The target is the glucose-like IIB component of a phosphotransferase system (PTS) from Actinomycetes, or possibly one domain of it. The binder is an antibody Fv, numbered sequentially along VH and along VL.

Target sequence: MQMPDPHAIMQALGGRDNIVSIVGCITRVRVEVADPSAVSDSGLRCDGVVGVVRSGKVVQVVIGPSADELAEQLNDLEKDK

Starting design: VH: QVQLQQSGADLVRPGASVKLSCTASGFTITDYNMHWVKQRPEQGLEWIGRIDPKNGQTKYAPKFQDKATLTADTSSNTAYLQLSSLTSEDTAVYYCGRIYQRASWGQGTTLTVSS VL: DIVMTQSQKLMSTSVGDRVSITCKASQIVGKMVAWYQQKPGQSPKPLIYLASNRHTGVPDRFTGSGSGTDFTLTINNVQSDDLADYFCLQAFRSPYTFGAGTKLELK

In silico complex, binder last:
């Protein structure tokens, strides 16, 4: 499965300013956001995303075996403004 | 105005180590990843790695993992590239900078490794 | 490693022409491609980020396009000041990699 576009995922999470933390967890990227209402579920369901699980301020993006790599790229996008 | 001032040209002997500096003005380095790139004549540009100066986390290209050490000093707003066990293959121009929308690169540091 | 291939090593053109410089990634990189200009004795100057966005101060005659694996830098109405080397960079997957460059020269 092709890894999703990190730029598209970041936008769907509400942008760099909405991110508290990003951690890779085997098949998922676990994201804590500041404002869960800024997260676009339809934006997260793009090519390469298997599923989305939300609970409170936590958003888990299920992508399979490239999860740690996607998490690293998202963290780099946050720092490569 | 954003500027990245790199340390001056250096001539060193094989087997030594060198530490190149990159001092930022016009922005605070803890807000960005700081990247380093090597350029050899006729061999193009090679990404060495990057550091997040806020937490010290680094990422290296595999070929540089045992050659390069990236550090940062937030109090002086300066990023560093240390190169160890120098050989003639390390003779190059080294650039530091930011990438993406706010990309900006220093003027480069020429390192010559010669016996 | 993702290989960024610029098949055009040297391009000769005239002032006023339209030039397209290509860059092909060996794997899908989405839109995580940048373009740089480098003149002799100078550091690389950023032109394009995220495949198509111009950096501040870059003239409108520079346009970037592409997604996935195939990317193009187009220079419309080439000026003498555009004589330089042009490099693509993928920043999708570590290690980040550059194309070997395309030298643009004027007749």
């Amino acid at each position: 499965m092709q890894m999703p576009d990190p730029h598209a995922i970041m936008q769907a999470l509400g942008g760099r300013d909405n991110i508290v933390s990003i951690v890779g967890c085997i098949t998922r990227v676990r994201v804590e956001v500041a404002d869960p209402s800024a997260v676009s579920d339809s934006g997260l369901r793009c090519d390469g995303v298997v599923g989305v699980v939300r609970s409170g301020k936590v958003v888990q993006v299920v992508i399979g075996p490239s999860a740690d790599e996607l998490a690293e790229q998202l963290n780099d996008l946050e720092k490569d403004k | 105005q954003v500027q990245l001032q790199q340390s001056g040209a250096d001539l060193v002997r094989p087997g030594a180590s060198v530490k190149l500096s990159c001092t930022a003005s016009g922005f605070t380095i803890t807000d960005y990843n700081m990247h380093w790139v090597k350029q050899r004549p006729e061999q193009g540009l090679e990404w060495i790695g990057r550091i997040d100066p806020k937490n010290g986390q680094t990422k290296y290209a595999p070929k540089f993992q045992d050659k390069a050490t990236l550090t940062a000093d937030t109090s002086s707003n300066t990023a560093y590239l240390q190169l160890s066990s120098l050989t003639s293959e390390d003779t190059a121009v080294y650039y530091c900078g930011r990438i993406y929308q706010r990309a900006s690169w220093g003027q480069g540091t020429t390192l010559t490794v010669s016996s | 490693d993702i290989v960024m291939t610029q098949s055009q090593k040297l391009m000769s053109t005239s002032v006023g022409d339209r030039v397209s410089i290509t860059c092909k990634a060996s794997q899908i990189v989405g839109k995580m491609v940048a373009w740089y200009q480098q003149k002799p004795g100078q550091s690389p100057k950023p032109l394009i980020y995220l495949a198509s966005n111009r950096h501040t101060g870059v003239p409108d005659r520079f346009t970037g396009s592409g997604s996935g694996t195939d990317f193009t830098l187009t220079i419309n109405n080439v000026q003498s000041d555009d004589l330089a080397d042009y490099f693509c960079l993928q920043a999708f997957r570590s290690p980040y990699t550059f194309g070997a460059g395309t030298k643009l020269e004027l007749k």

The site is largely helical and rich in charge. The starting design lies along the target's last stretch, where Glu69, Glu72, Asp76 and Asp80 are interspersed with Gln73, Leu77, Lys79 and the terminal Lys81, and VL also reaches Met3, Pro6 and His7. All structures here are predicted, and every binding outcome is computed from them rather than measured. Residues marked VH or VL belong to the binder, and the rest to the target.

## Variant 1: VH 99 and 100

Predicted consequence of VH I99T + Y100R: weakened binding. In the starting design, VH Ile99 rests against Asp80, and VH Tyr100 against Leu77 and Asp80. The variant has no reliable pose, so its contacts are unknown. Arginine might seem suited to an acidic site, but these edits also give up nonpolar surface, and either could be responsible. The starting design remains the running best.

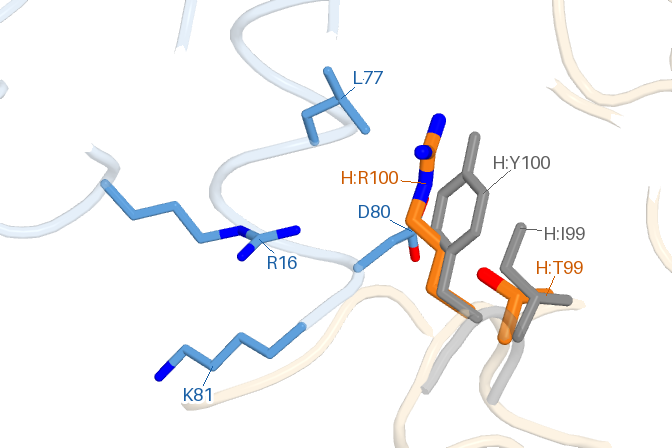
VH I99T + Y100R laid onto the earlier pose near Arg16, Leu77, Asp80 and Lys81, with old side chains gray, new ones orange and target residues blue. The close-ups each come from a single predicted structure, whose polar contacts are dashed; some don't hold up in repeat predictions, and the text doesn't count them.

## Variant 2: VH 32

VH Y32G appears beneficial to predicted binding. VH Tyr32 lies against Lys81, whereas the glycine only grazes Lys79 and Asp80. VH Asn33 loses its contacts with Lys79, and VH His35 its hydrogen bond to Asp80.

The gains come across the interface: the VL Lys31 backbone hydrogen-bonds to Asp5, VL Met32 meets Pro6, and VL Arg93 hydrogen-bonds to Ser66. Removing the ring may let the Fv settle in a way that engages VL better. Y32G is carried forward.

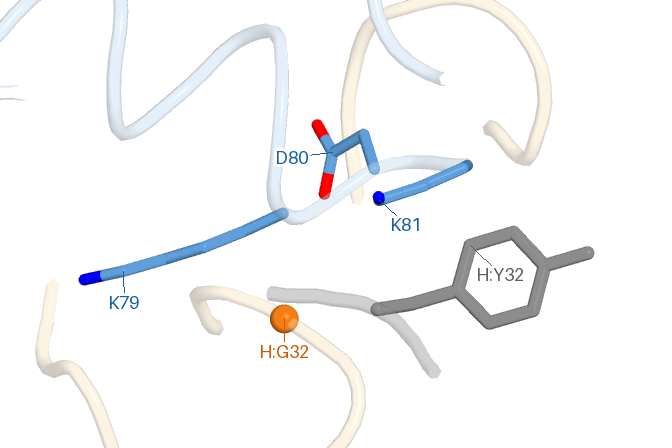
VH Y32G with Lys79, Asp80 and Lys81.

## Variant 3: VH 52, VL 30 and 96

VH D52E + VL G30S + VL Y96L, when placed in the running best, shifts predicted binding very unfavorably. Before the edits, VH Asp52 forms a salt bridge with Lys79, VL Gly30 brushes Asp5, and VL Tyr96 hydrogen-bonds to Gln73. No dependable pose emerges afterward. Glutamate keeps the charge but changes its reach, and leucine cannot replace tyrosine's hydrogen bond. These costs cannot be separated, and all the edits are dropped.

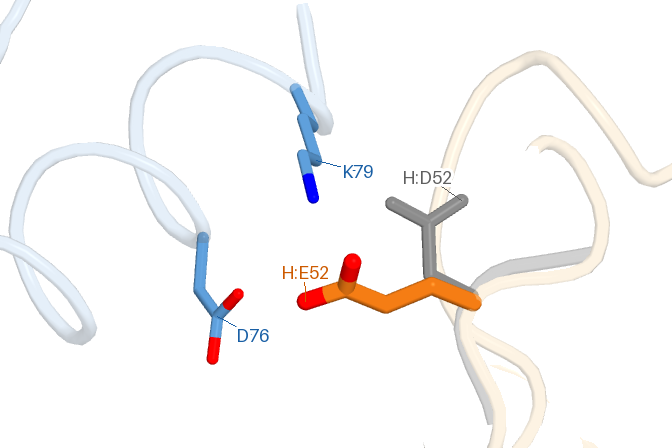
VH D52E laid onto the earlier pose beside Asp76 and Lys79.

## Variant 4: VH 33 and VL 92

Swapping in VH N33L + VL F92L is expected to leave the Fv a weaker binder. In the running best, VH Asn33 hydrogen-bonds to Asp76, while VL Phe92 lies against Met3 and Pro6 and bonds through its backbone to Gln73.

The variant moves to another patch, with VH Leu33 against Ala34 and Asp35 and VL Leu92 skimming Gln11, Gly14 and Gly15. The hydrogen bonds from VH Gln101 to Arg16 and VL Arg93 to Ser66 disappear. Losing either the amide or the ring may unseat the original pose. Neither edit is kept.

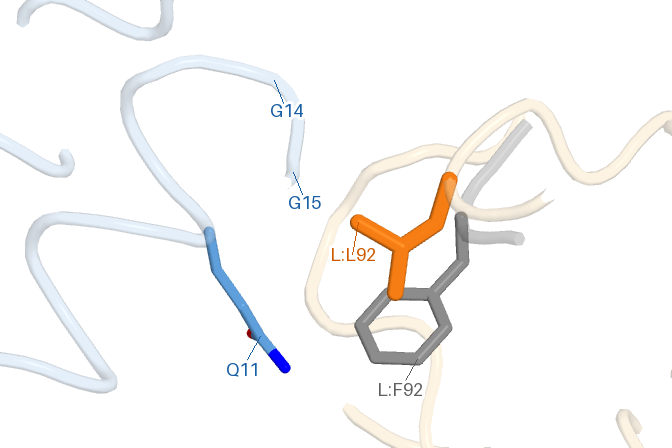
VL F92L near Gln11, Gly14 and Gly15, with the old binder laid onto the new pose.

## Variant 5: VH 50 and 52, VL 30

Predicted affinity annotation (VH R50L + VH D52F + VL G30L): steep decline from the running best. The edits remove the charges that pair VH Arg50 with Glu72 and VH Asp52 with Lys79, and add bulk where VL Gly30 approaches Asp5. The variant cannot be placed with confidence. Hydrophobic side chains are plausibly poor partners for these charged groups, though no single edit is isolated. The running best stands.

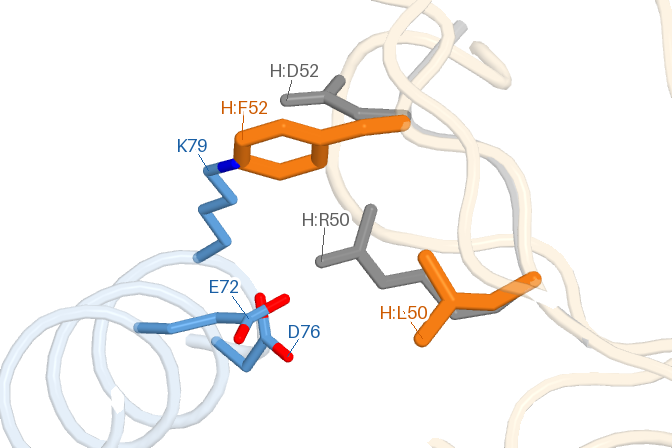
VH R50L + D52F laid onto the earlier pose near Glu72, Asp76 and Lys79.

## Variant 6: VH 100, VL 50 and 92

Predicted consequence of VH Y100G + VL L50D + VL F92Y: strengthened binding. The pose shifts. VH position 100 gives up its ring contacts with Leu77 and Asp80 and now only skims Asp80 and Lys81. VL position 50 trades leucine's contacts with His7 and Leu77 for a salt bridge to Arg16. VL Tyr92 leaves phenylalanine's partners to hydrogen-bond with Asp5, lie against His7 and bond to it through the backbone.

Elsewhere, VH His35 regains its bond to Asp80, VH Ile99 meets Asp80, and VH Arg102 bonds to the Lys79 backbone. Contacts from VH Gln101 to Arg16, VH Arg102 to Lys81 and VL Ile28 to Gln2 are lost. The glycine may make room while the VL edits supply polar partners, but the credit is shared. All three are carried forward.

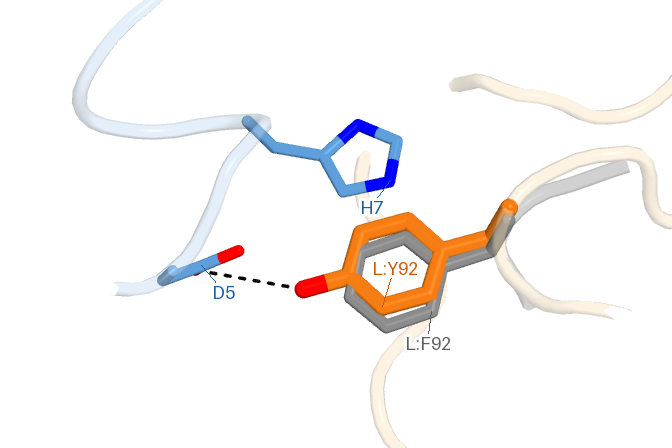
VL F92Y with Asp5 and His7, with the old binder laid onto the new pose.

## Variant 7: VH 100

VH G100P appears strongly detrimental to predicted binding. Proline presses against Asp80, which glycine hardly reaches, but the pose moves. VH Asn33 and VH Ile99 no longer sit against Asp80, and VH Arg102 loses its bond to the Lys79 backbone. Proline restricts the backbone and has no amide hydrogen, so it may deny CDR-H3 the shape that brings its neighbors to the target. Glycine stays.

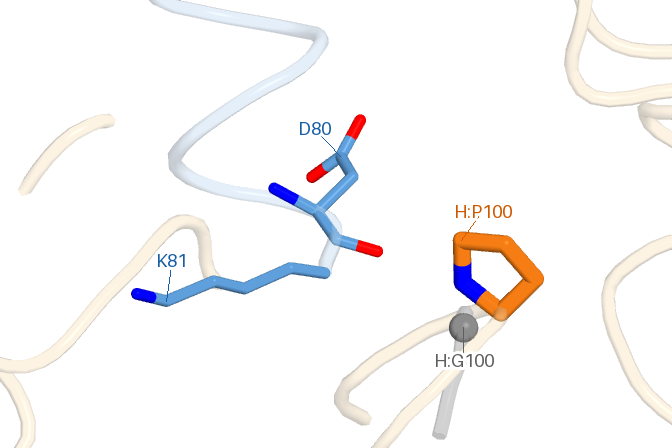
VH G100P with Asp80 and Lys81.

## Variant 8: VH 32 and 52, VL 50

VH G32Y + VH D52N + VL D50L, when placed in the running best, moves predicted binding sharply downward. The restored VH Tyr32, like the glycine, only brushes Lys79. VH Asn52 still touches Lys79 but has no charge for the salt bridge, and VL Leu50 finds no lasting contact in place of the bridge to Arg16.

The pose shifts, breaking the links from VH Lys59 to Asp76, VH Arg102 to Lys79 and the VL Tyr92 backbone to His7. Neutralizing the aspartates is a likely cost, although the returning ring may contribute. The edits are dropped.

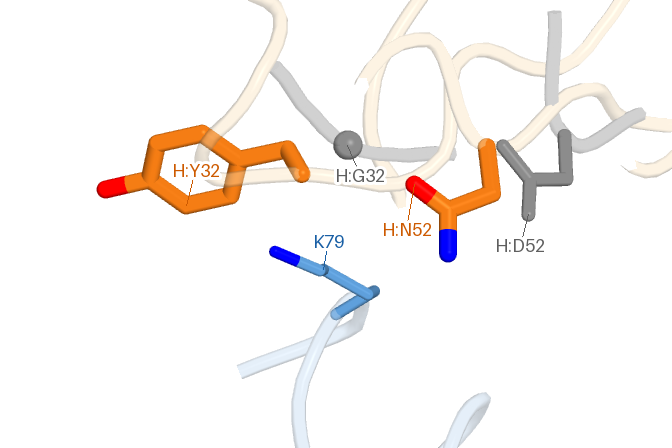
VH G32Y + D52N beside Lys79.

## Variant 9: VH 33 and 99, VL 92

Swapping in VH N33D + VH I99L + VL Y92F is expected to leave the Fv a much weaker binder. Beforehand, VH Asn33 hydrogen-bonds to Asp76 and Asp80, VH Ile99 touches Asp80, and VL Tyr92 engages Asp5 and His7. No trustworthy pose is found for the variant. The edits look conservative, yet aspartate would put a negative charge among carboxylates, leucine branches differently, and phenylalanine lacks the hydroxyl. Their shares are unresolved, and none is kept.

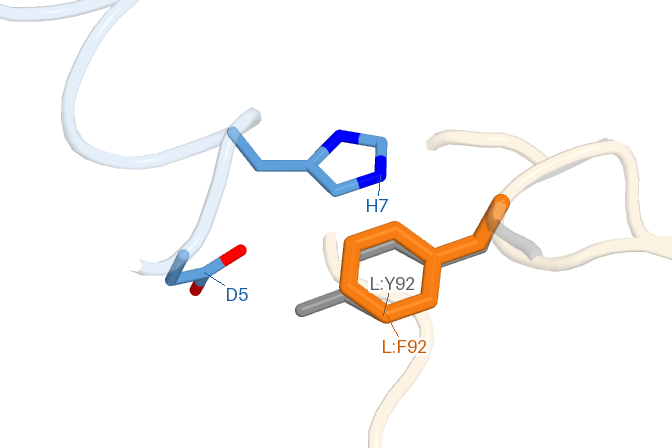
VL Y92F laid onto the earlier pose near Asp5 and His7.

## Variant 10: VH 33

Predicted affinity annotation (VH N33E): large decline from the running best. This edit alone leaves the complex without a convincing pose. Asparagine's amide can donate hydrogen bonds to Asp76 and Asp80, whereas glutamate is longer, cannot donate when charged, and would probably repel both. That reading also fits the variant containing N33D. Asparagine is retained.

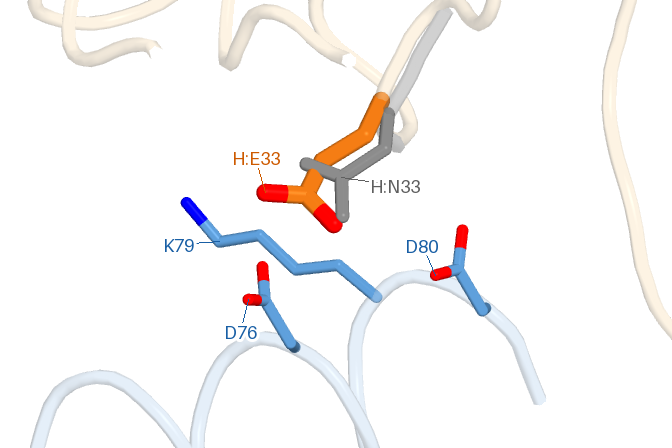
VH N33E laid onto the earlier pose near Asp76, Lys79 and Asp80.

## Variant 11: VH 32 and 102

Predicted consequence of VH G32F + R102A: weakened binding. VH Phe32 makes no more of Lys79 than glycine does. VH Ala102 lacks arginine's hydrogen bond to the Lys79 backbone and instead pairs its own backbone with that of Lys81. The VH Thr30 backbone gains a bond to Lys79, while the VL Tyr92 backbone loses its bond to His7. Again a ring at position 32 accompanies a decline, but the missing arginine could also explain it. The running best is unchanged.

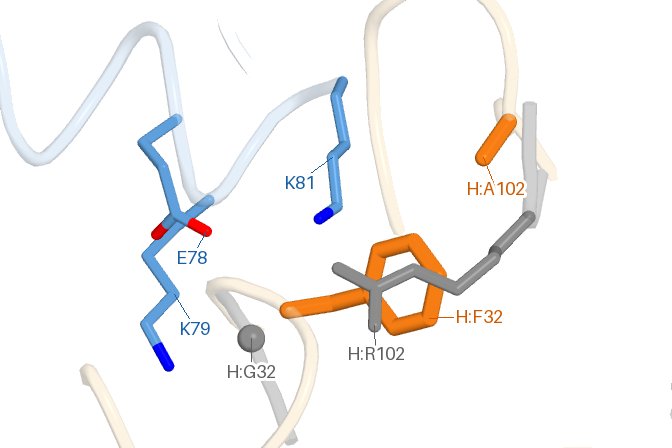
VH G32F + R102A with Glu78, Lys79 and Lys81.

## Variant 12: VH 59 and 101

VH K59R + Q101Y appears favorable for predicted binding. VH Lys59 pairs with Asp76, whereas arginine bridges Glu69 and Glu72, a span that suits its broad guanidinium group. Asp76 still has VH Arg50 and VH Asn33 as partners. VH Tyr101 keeps glutamine's backbone bond with Lys81 and also lies against that residue, and VL Met32 gains contact with Leu77. Either edit could account for the gain, and both are carried forward.

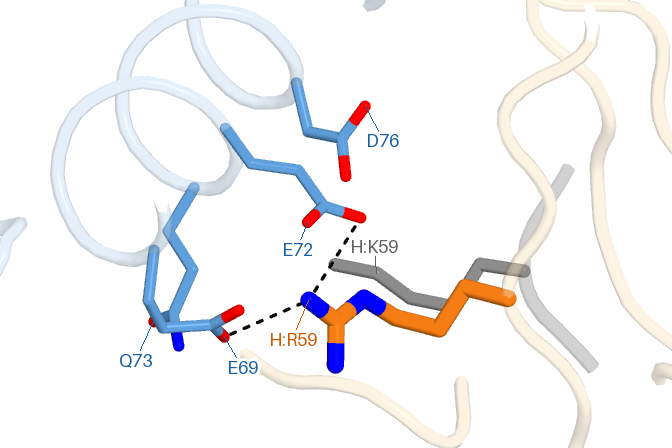
VH K59R with Glu69, Glu72, Gln73 and Asp76.

## Variant 13: VH 101

VH Y101F, when placed in the running best, leaves predicted binding about where it was. Phenylalanine preserves both the backbone hydrogen bond and the close contact with Lys81. The hydroxyl therefore seems dispensable, as expected if the ring serves mainly as a surface for the lysine to lie along. Tyrosine stays in the running best.

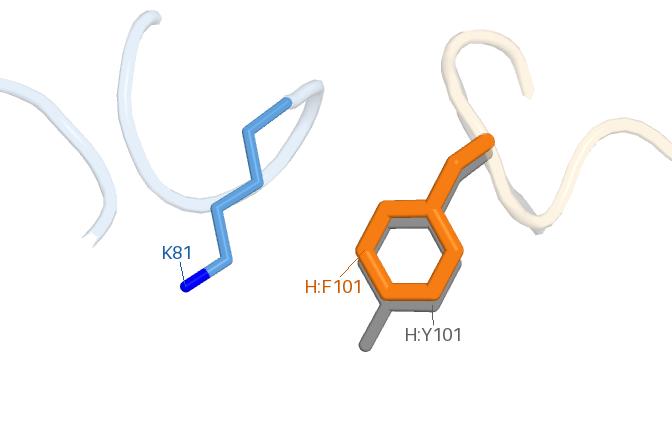
VH Y101F beside Lys81.

## Variant 14: VH 50, 52 and 99

Swapping in VH R50G + D52E + I99F is expected to leave the Fv a far weaker binder. In the running best, VH Arg50 bridges Glu72 and Asp76, VH Asp52 pairs with Lys79, and VH Ile99 rests against Asp80. The variant's placement is too uncertain to read. Deleting a positive charge that faces the acidic helix is a plausible cause, but the longer acid and the bulkier ring may also fit badly. The edits are dropped.

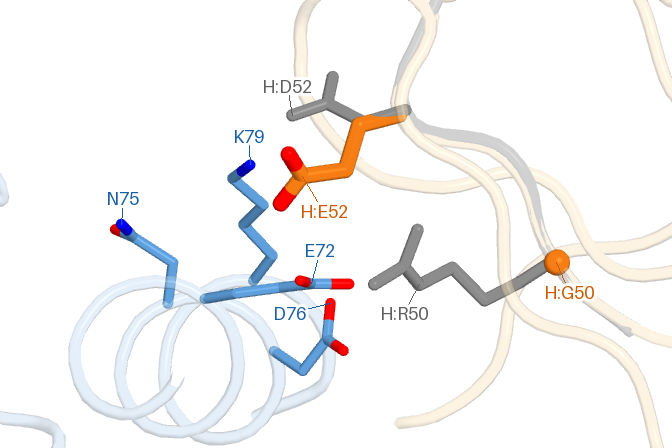
VH R50G + D52E laid onto the earlier pose near Glu72, Asn75, Asp76 and Lys79.

## Variant 15: VH 33 and 59

Predicted affinity annotation (VH N33Y + R59Y): large drop from the running best. VH Tyr33 keeps a hydrogen bond to Asp76, lies against Asp76, Lys79 and Asp80, and adds a backbone bond with Lys79, but lacks asparagine's bond to Asp80. VH Tyr59 has no persistent contact to replace arginine's bridges to Glu69 and Glu72.

In the shifted pose, VH Arg50 and VH Gln57 lose Glu72, and VL Tyr92 loses its backbone bond to His7. VL Arg93 picks up Glu69 and VH Arg102 meets Lys81, apparently without making up for the lost polar pairings. Neither edit is kept.

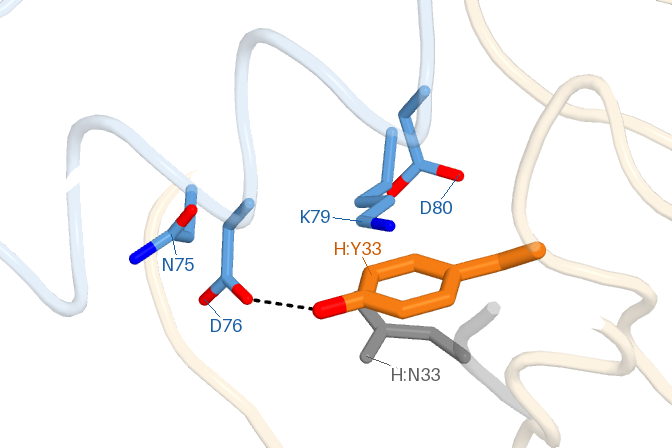
VH N33Y with Asn75, Asp76, Lys79 and Asp80.

## Variant 16: VH 33 and 57, VL 50

Predicted consequence of VH N33I + VH Q57Y + VL D50E: greatly weakened binding. No credible pose results. Isoleucine cannot reproduce the hydrogen bonds from VH Asn33 to Asp76 and Asp80, tyrosine adds bulk where VH Gln57 meets Glu72, and glutamate lengthens the VL side chain that pairs with Arg16. The loss of asparagine fits the other variants at position 33, but is not isolated here. The running best stands.

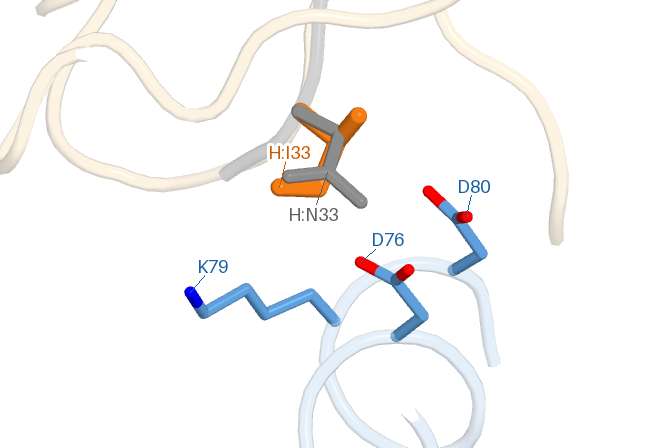
VH N33I laid onto the earlier pose near Asp76, Lys79 and Asp80.

## The final design and what the target wants

The best design overall is variant 12, which carries VH Y32G + K59R + Y100G + Q101Y and VL L50D + F92Y. Its predicted binding is far better than that of the starting design, and its modelled interface is moderately confident.

Final design: VH: QVQLQQSGADLVRPGASVKLSCTASGFTITDGNMHWVKQRPEQGLEWIGRIDPKNGQTRYAPKFQDKATLTADTSSNTAYLQLSSLTSEDTAVYYCGRIGYRASWGQGTTLTVSS VL: DIVMTQSQKLMSTSVGDRVSITCKASQIVGKMVAWYQQKPGQSPKPLIYDASNRHTGVPDRFTGSGSGTDFTLTINNVQSDDLADYFCLQAYRSPYTFGAGTKLELK

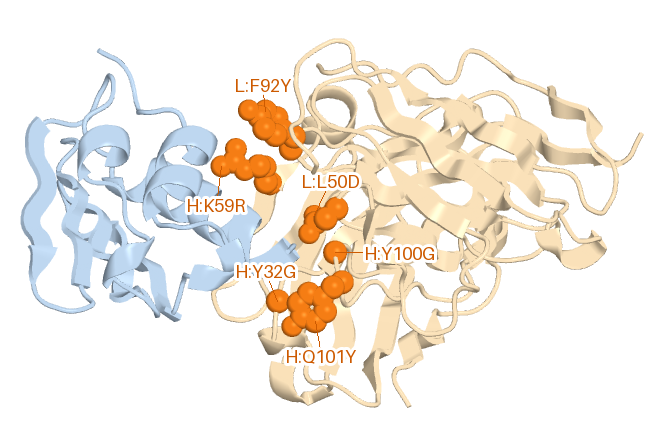
The whole final complex, with the target pale blue, the binder pale orange and side chains that differ from the start as orange spheres.

The predictions favor a binder that matches this site charge by charge. VH Arg50 and VH Arg59 face Glu69, Glu72 and Asp76, while short acids, VH Asp52 and VL Asp50, meet Lys79 and Arg16. These positions were changed only in combination, so the pattern is firmer than any one assignment. VH position 33 favors a compact, neutral hydrogen-bond donor: asparagine serves Asp76 and Asp80, helped at Asp80 by VH His35, and every variant that replaces it fares worse.

Around this polar core, the models favor glycine at VH 32 and VH 100, isoleucine at VH 99 against Asp80, and tyrosine or phenylalanine at VH 101 against Lys81. VL Tyr92 lies against His7 and VL Met32 against Leu77.

The clearest things to avoid, on these predictions, are an acid at VH 33, proline at VH 100 and a ring at VH 32. Variants that neutralize or lengthen the salt-bridging side chains in place of these arginines and aspartates also decline, so even a swap from aspartate to glutamate should not be assumed harmless.